# A nanobody against a nucleotide pyrophosphohydrolase

Target nucleotide pyrophosphohydrolase: MALQEIQKEIFKNKLARGFNTTDVGKEIILMTEELGELARAYKNSDKRQASEINNREDITDAIGDLMIYCIGLCEMLGINSEEVLNKIIENNKNRKHSGQI

Starting nanobody: QVQLQESGGGLVQAGGSLRLSCTYSGQTSSIKWLGWFRQAPGKERETVATIFTGSGVTQYADAVKGRFTISRDNAKDTVYLEMNSLKPEDTAVYYCASGSRSTGLFGPINWGQGTQVTVSS

Co-folded model of the target and the binder:
């Protein structure tokens, strides 16, 4: 599934389930909370070596949820996430470490 | 698994108030958000209000903003819906539900059995 299709599916699902699709400030707060949970999951993986598989799933879920928040926020703001990423990647190739552009 | 049990439904006059309660148990550390949903006869189930367990962020359906309040008592493992200024159109079966993902993308994964709220004119 292409990133454009993923972005549409994320937003469609949020609408269908009655989650926030309109209040950008609340979405930013929830993203901040999710970043904290990722940090906690990573910190806990250092303390619980016997259950590393479960900690990796927690980390993976947190990363996935952050990506979902970012892509959903793109849709809320009328931004195409795939185009933005492609533009950033292409701009970096053209810079050639010159410090210009 | 998470178990959810609603209570507090009933018959109330228009303009009246009612407080729903939902106790949750089981693997409660997996809960990222709790919510109230409702389904009127012949209609699809709709979100009424949600609360995120970490941040406390709440959200409400437009139809209930300013009239309903979701809150949580962590010491009692209970989530509440305070319903004020009730209207006949609020008549529905109200469900408590929980989700395990902060985005809500997969929706609720655990549901209560529901409690009937009937608002007479």
């Amino acid at each position: 599934m292409a990133l454009q299709e993923i972005q549409k599916e994320i937003f469609k699902n949020k609408l269908a389930r009655g989650f926030n699709t309109t209040d950008v400030g609340k979405e930013i707060i929830l993203m901040t909370e999710e970043l904290g949970e990722l940090a906690r999951a990573y910190k806990n993986s250092d303390k619980r070596q016997a259950s590393e598989i479960n900690n990796r799933e927690d980390i993976t879920d947190a990363i996935g949820d952050l990506m979902i928040y970012c892509i959903g926020l793109c849709e809320m703001l009328g931004i195409n996430s795939e185009e933005v990423l492609n533009k950033i990647i292409e701009n970096n190739k053209n810079r050639k470490h010159s410090g210009q552009i | 698994q998470v178990q959810l049990q609603e209570s507090g439904g009933g018959l109330v006059q228009a303009g009246g108030s009612l407080r729903l309660s939902c106790t949750y148990s089981g693997q409660t550390s997996s809960i990222k958000w709790l919510g109230w949903f409702r389904q009127a006869p012949g209609k699809e189930r709709e979100t009424v209000a949600t609360i995120f367990t970490g941040s406390g962020v709440t959200q409400y359906a437009d139809a209930v903003k300013g009239r309903f309040t979701i809150s949580r008592d962590n010491a009692k493992d209970t989530v509440y819906l305070e319903m004020n200024s009730l209207k006949p159109e609020d008549t529905a079966v109200y469900y408590c539900a929980s989700g395990s993902r902060s985005t809500g993308l997969f929706g609720p994964i655990n549901w209560g059995q529901g409690t009937q709220v009937t608002v007479s004119s």

Residues are numbered sequentially along each chain, not by an antibody scheme. All structures here were computed, and every gain or loss in binding is likewise an estimate, not a measurement.

The site was mostly helical, with a loop carrying the target's F19 and N20. The nanobody's W33, F52 and Q59 gathered around F19, while CDR2 lay along the target's helix from K26 to E33. CDR3 reached from the target's N13 and R17 across to D65, I68 and Y69, and the nanobody's K32 and R101 formed salt bridges with the target's E37 and D65, respectively. Each design was built from and compared with the best so far, called the reference.

## CDR3 across the helices

The first design combined S102D and F106I. The nanobody's S102 had hydrogen-bonded to the target's E34 and Y69 and rested against Y69, while F106 only grazed the target's N13 and R17. The pair was predicted to strengthen binding and became the reference.

The pose shifted. I106 settled against the target's N13 and I68, its backbone bonded to R17. The nanobody's K32 gained salt bridges to E34 and D65, while its R101 lost D65 and its Q59 left F19. D102 sat near the target's D58 and D61, normally an unfavorable pairing, so the gain may have come from I106 and the new pose, though neither swap was tested alone.

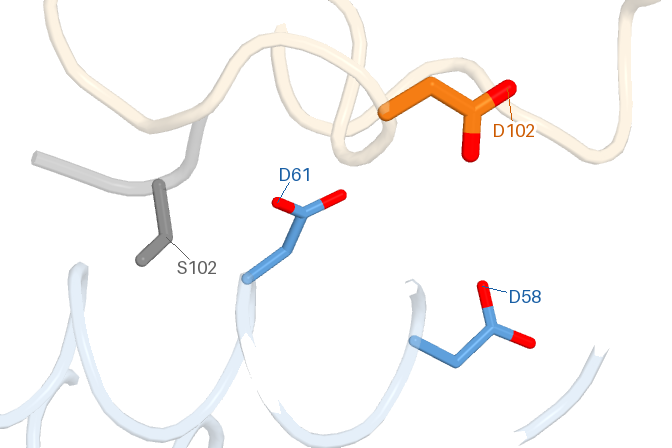
S102D near the target's D58 and D61, with the old binder laid onto the new pose; in close-ups, old side chains are gray, new ones orange and target residues blue. Here and below, any dashes link polar atoms that lie close in one sampled model; only those that persist from model to model count as bonds in the text.

Next came L105Y with G107A. The nanobody's L105 lay against the target's F19, D65 and Y69, with backbone hydrogen bonds to R17 and D65, and the backbone of G107 also bonded to R17. Predicted binding weakened sharply, and no reliable pose emerged. A larger ring or an added methyl could have disturbed the loop's fit around R17.

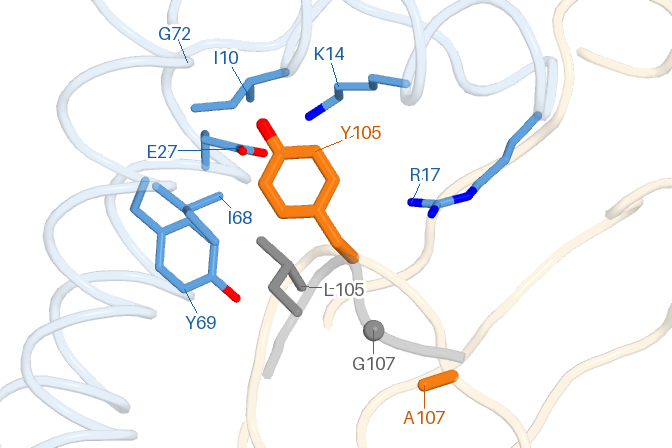
L105Y and G107A, with target residues including K14, R17, I68 and Y69.

## CDR2 and the acidic surface

T53H stood alone, at a CDR2 position that had only brushed the target's E33. This swap was predicted to weaken binding greatly, leaving the nanobody without a credible placement. So slight a contact does not explain that; perhaps the threonine supported the neighboring CDR2 turn.

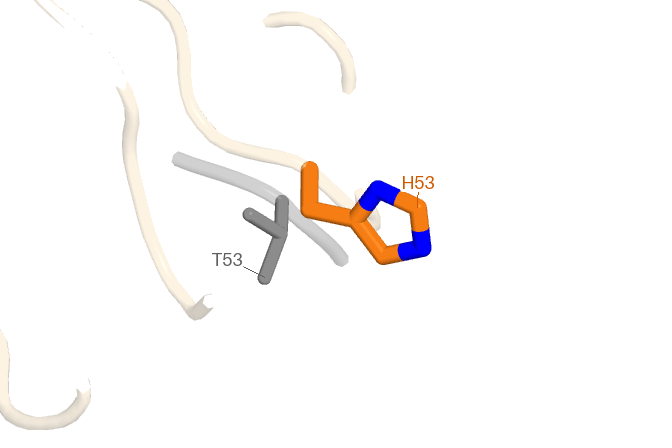
T53H, with no target residue close enough to be drawn.

F52Y was paired with D102F. The nanobody's F52 touched the target's F19 and L30, and D102 faced the acidic D58 and D61. Together the swaps were predicted to weaken binding substantially. Y52 kept L30 but lost F19, while F102 lay against the target's E33, E37 and Y69 and made a backbone bond to Y69. The lost aromatic contact, or a nonpolar ring covering carboxylates, may have outweighed any relief of charge repulsion.

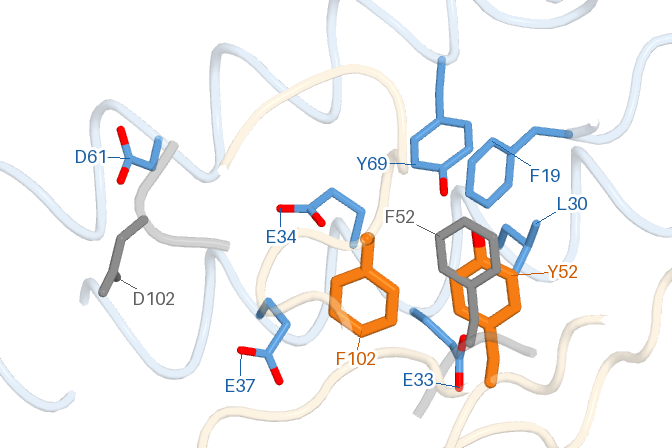
F52Y and D102F, with target residues including F19, L30, E33, E37 and Y69.

R101K and I109R changed both flanks of CDR3. In the reference, R101 formed a salt bridge with the target's E37, and I109 leaned on the target's R17. The model predicted much weaker binding and could not dock the design with confidence. Lysine kept the charge but had less reach than arginine, and R109 would have put a positive charge beside R17; either could have mattered.

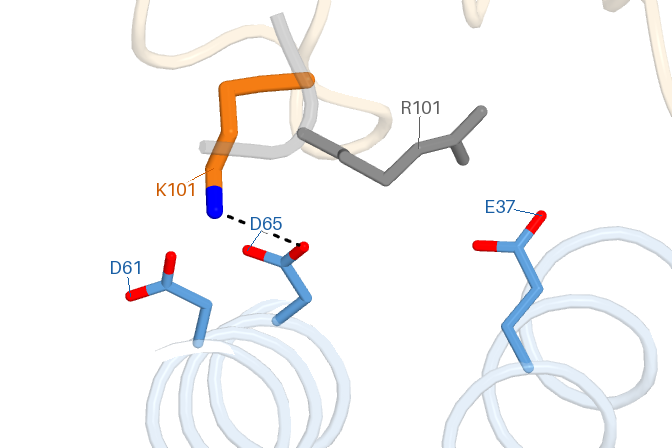
R101K, with the target's E37, D61 and D65.

S55D and T103D introduced aspartates. The nanobody's S55 hydrogen-bonded to the target's E33 through both side chain and backbone, whereas T103 hardly reached the target's D61. A large weakening of binding was predicted, with no dependable pose. Both swaps put acid beside acid, making repulsion plausible, and D55 also lacked serine's hydroxyl donor.

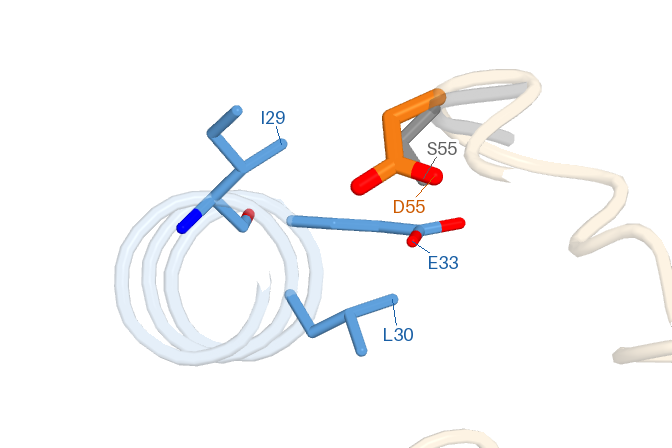
S55D laid onto the reference pose, with the target's I29, L30 and E33.

## Around the target's F19 loop

Another design joined W33P to T103V. The nanobody's W33 rested on the target's F19, and T103 was again only marginally in touch with D61. Binding was predicted to weaken severely, and the complex could not be modelled reliably. Proline removed both an aromatic surface and a backbone NH, making it the likelier cause, though the valine could not be cleared.

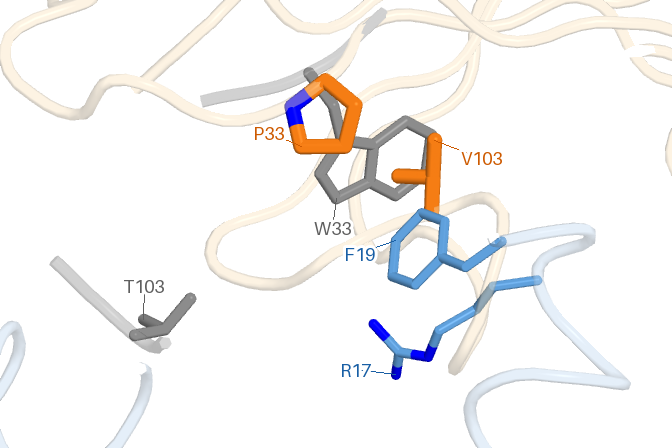
T103V and W33P laid onto the reference pose, with the target's R17 and F19.

Q59H was a single swap of a glutamine that touched the target's N20 and hydrogen-bonded to its K26. It was predicted to weaken binding markedly. H59 contacted F19 and N20 but dropped the K26 bond, and the pose moved. The nanobody's R101 regained the target's D65, but K32 lost its bridges to E34 and D65, S55 lost its side-chain bond to E33, and D102 approached the acidic E34. The extra contact with F19 apparently could not pay for this polar rearrangement.

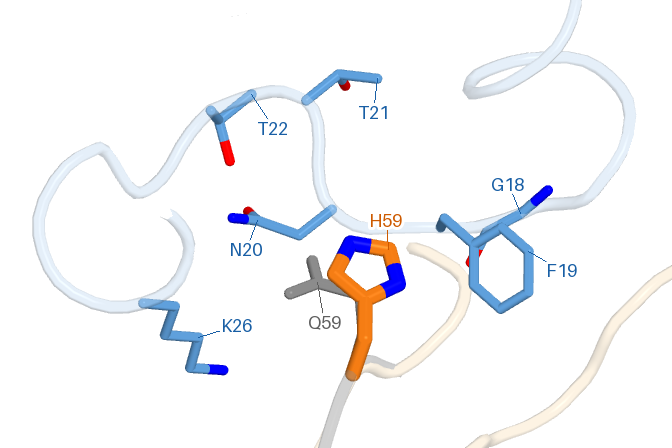
Q59H, with target residues including F19, N20 and K26.

## The CDR3 tip and the CDR1 lysine

R101Y, G104R and G107H came together. R101 supplied a salt bridge to the target's E37, G104 just skimmed the target's D65, and G107 made its backbone bond to R17. The computed effect was a steep weakening of binding, with no trustworthy pose. Tyrosine could not keep the salt bridge, and replacing both glycines may have reshaped the loop.

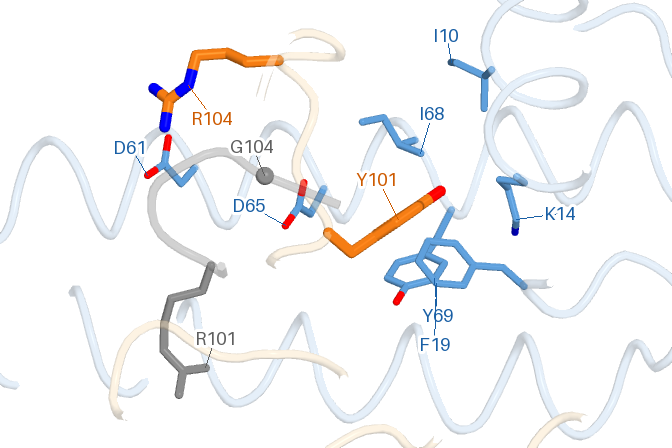
R101Y and G104R laid onto the reference pose, with target residues including F19, D61, D65 and Y69.

G104K, L105I and I106L altered a continuous stretch of CDR3. G104 lay at the edge of the target's D65, L105 covered F19, D65 and Y69, and I106 met N13 and I68. This combination was predicted to weaken binding heavily and gave no convincing complex. The changes in branching might have spoiled the fit, or lysine might have suited the nearby nonpolar surface poorly despite the acidic D65.

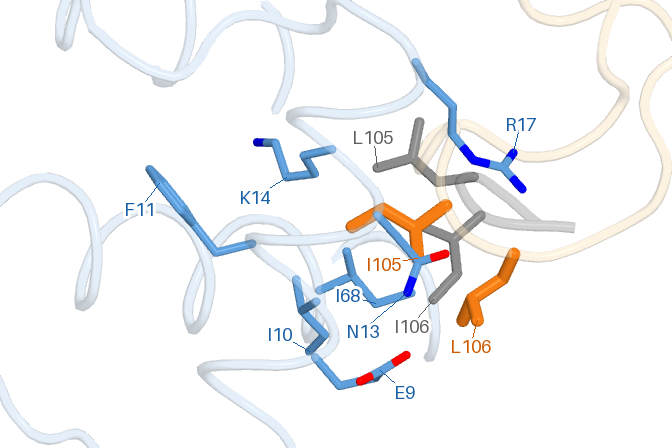
L105I and I106L laid onto the reference pose, with target residues including I10, N13, R17 and I68.

K32W and Q59W replaced polar side chains with tryptophan. The nanobody's K32 bridged the target's E34, E37 and D65, while Q59 engaged N20 and K26. Much weaker binding was predicted, and the docking became uncertain. Tryptophan could neither balance that acidic cluster nor accept a hydrogen bond from K26 as glutamine could, so both swaps were suspect.

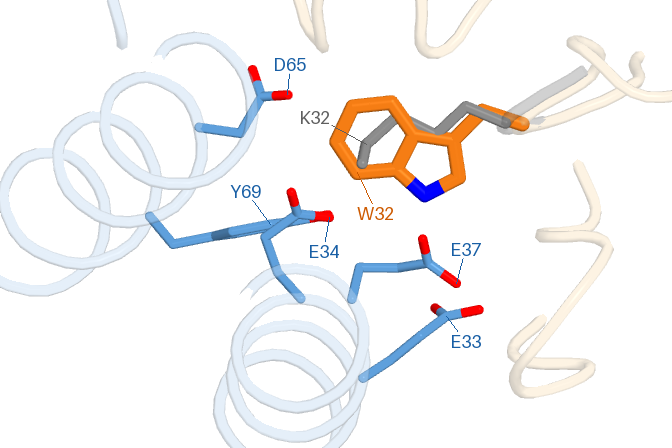
K32W, with the target's E33, E34, E37, D65 and Y69.

## The CDR2 turn together with CDR3

G54S and S55R were combined with L105F. The nanobody's G54 and S55 both hydrogen-bonded to the target's E33, and L105 sat against F19, D65 and Y69. These swaps were predicted to weaken binding considerably, with no settled pose. Arginine complemented E33 in charge, but the turn may have needed small residues, or the phenylalanine may have fitted badly.

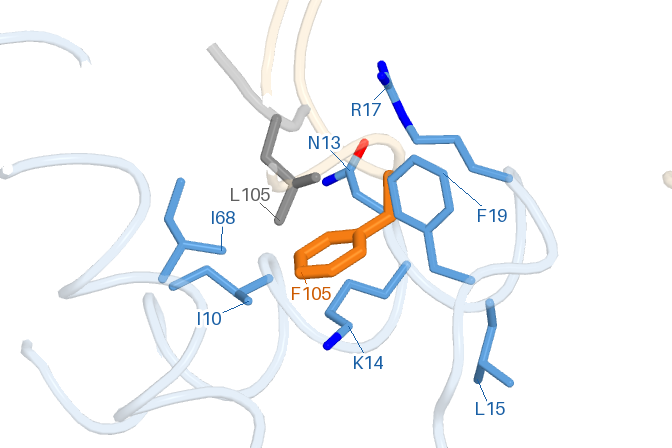
L105F laid onto the reference pose, with target residues including I10, N13, R17 and F19.

G54Y, I106V and G107K followed. G54 bonded through its backbone to the target's E33, as I106 and G107 did to R17, and I106 also touched N13 and I68. The prediction was a major weakening of binding, without a reliable placement. Large side chains on former glycines could have disrupted those backbone bonds, while valine offered less surface than isoleucine.

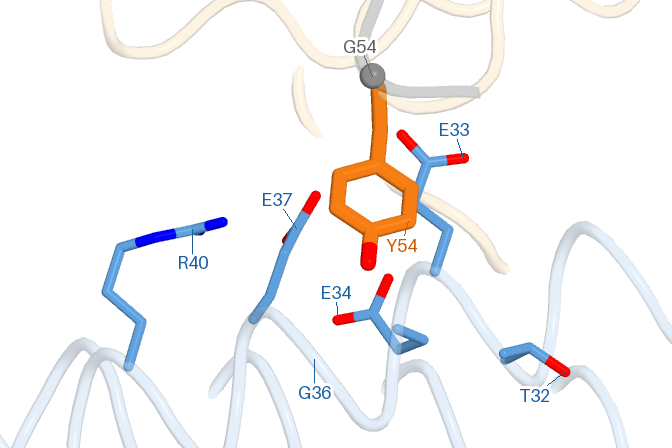
G54Y laid onto the reference pose, with target residues including E33, E37 and R40.

S55D returned alongside L105R and I109M. S55 held the target's E33, L105 contacted F19, D65 and Y69, and I109 lay on R17. Predicted binding weakened drastically, and no pose could be trusted. Aspartate beside E33 and arginine near R17 each risked repulsion; the methionine's part could not be separated.

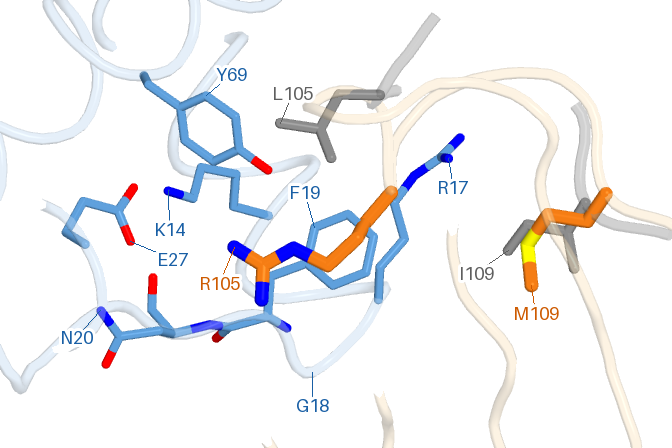
L105R and I109M laid onto the reference pose, with target residues including K14, R17 and F19.

## The surface between F19 and Y69

T58N, G104F and I106F were tried together. The backbone of the nanobody's T58 bonded to the target's K26, G104 scarcely met D65, and I106 rested against N13 and I68. The design was predicted to strengthen binding, and all its swaps were carried into the new reference.

N58 kept the backbone bond. F104 spread over the target's F19, D65 and Y69 and bonded through its backbone to R17, while F106 contacted E9, I10, N13 and I68. The nanobody's L105 gave up Y69 and its bond to D65 but gained I10, and Q59 recovered F19. Fuller packing probably helped, though no swap could claim the credit alone. Phenylalanine, which had hardly engaged at 106 in the starting design, now did so, suggesting that its fit depended on its neighbors and the pose.

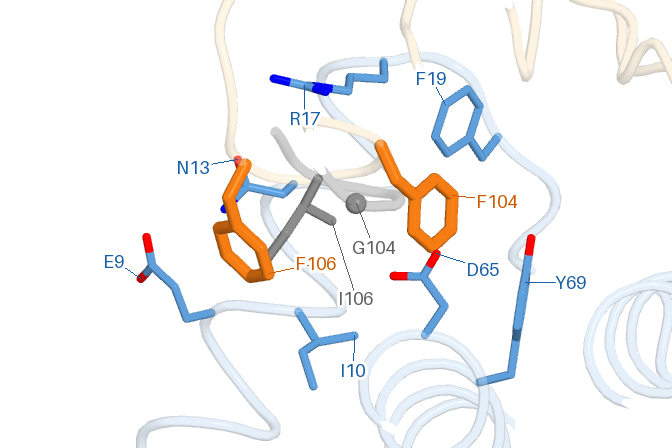
I106F and G104F, with the target's E9, I10, N13, R17, F19, D65 and Y69.

F104W then enlarged the ring lying against the target's F19, D65 and Y69. The swap was predicted to strengthen binding and was kept. W104 preserved those contacts and the backbone bond to R17, reached the target's I68 and hydrogen-bonded to D65, although the nanobody's T47 lost a bond to the backbone of A16. The indole probably suited this mixed surface by offering both a broad face and an NH donor.

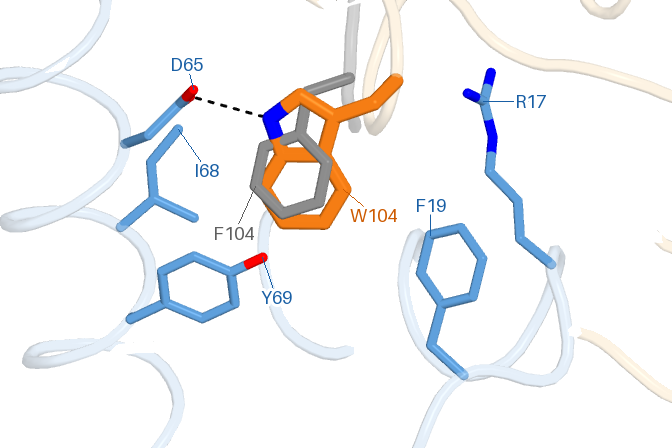
F104W, with the target's R17, F19, D65, I68 and Y69.

## What the target wants

The F104W design was the best overall, with a confidently modelled interface and much stronger predicted binding than the start. Its net changes were T58N, S102D and G104W.

Final nanobody: QVQLQESGGGLVQAGGSLRLSCTYSGQTSSIKWLGWFRQAPGKERETVATIFTGSGVNQYADAVKGRFTISRDNAKDTVYLEMNSLKPEDTAVYYCASGSRDTWLFGPINWGQGTQVTVSS

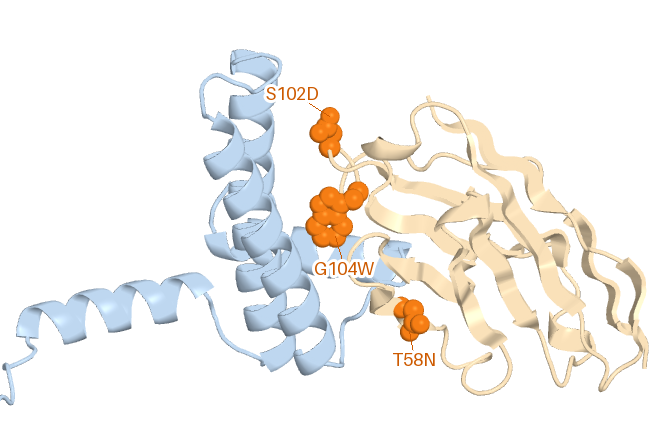
The final complex, with the target pale blue, the binder pale orange and side chains differing from the start as orange spheres.

The predictions favor a large aromatic at nanobody position 104, preferably tryptophan, covering the target's F19, I68 and Y69 while hydrogen-bonding to D65. Beside it, they favor hydrophobic L105 and F106 against the target's I10 and N13, and a CDR3 backbone able to bond to R17. The nanobody's W33 and F52 enclosed F19, while V57 covered the target's K26, I29 and L30.

On the polar side, they favor lysine at nanobody position 32 facing the target's E34 and D65, small G54 and S55 at E33, and glutamine at 59 for K26. N58 contributed only a backbone bond, and D102 remained near the target's D61, so neither side chain was shown to be needed.

The predictions argue most directly against histidine at 53 or 59, each tested alone. More tentatively, since these swaps came in groups, they discourage new acids facing the target's E33 or D61, basic residues at 104, 105 or 109, and replacing G54, G107 or the aromatics around F19.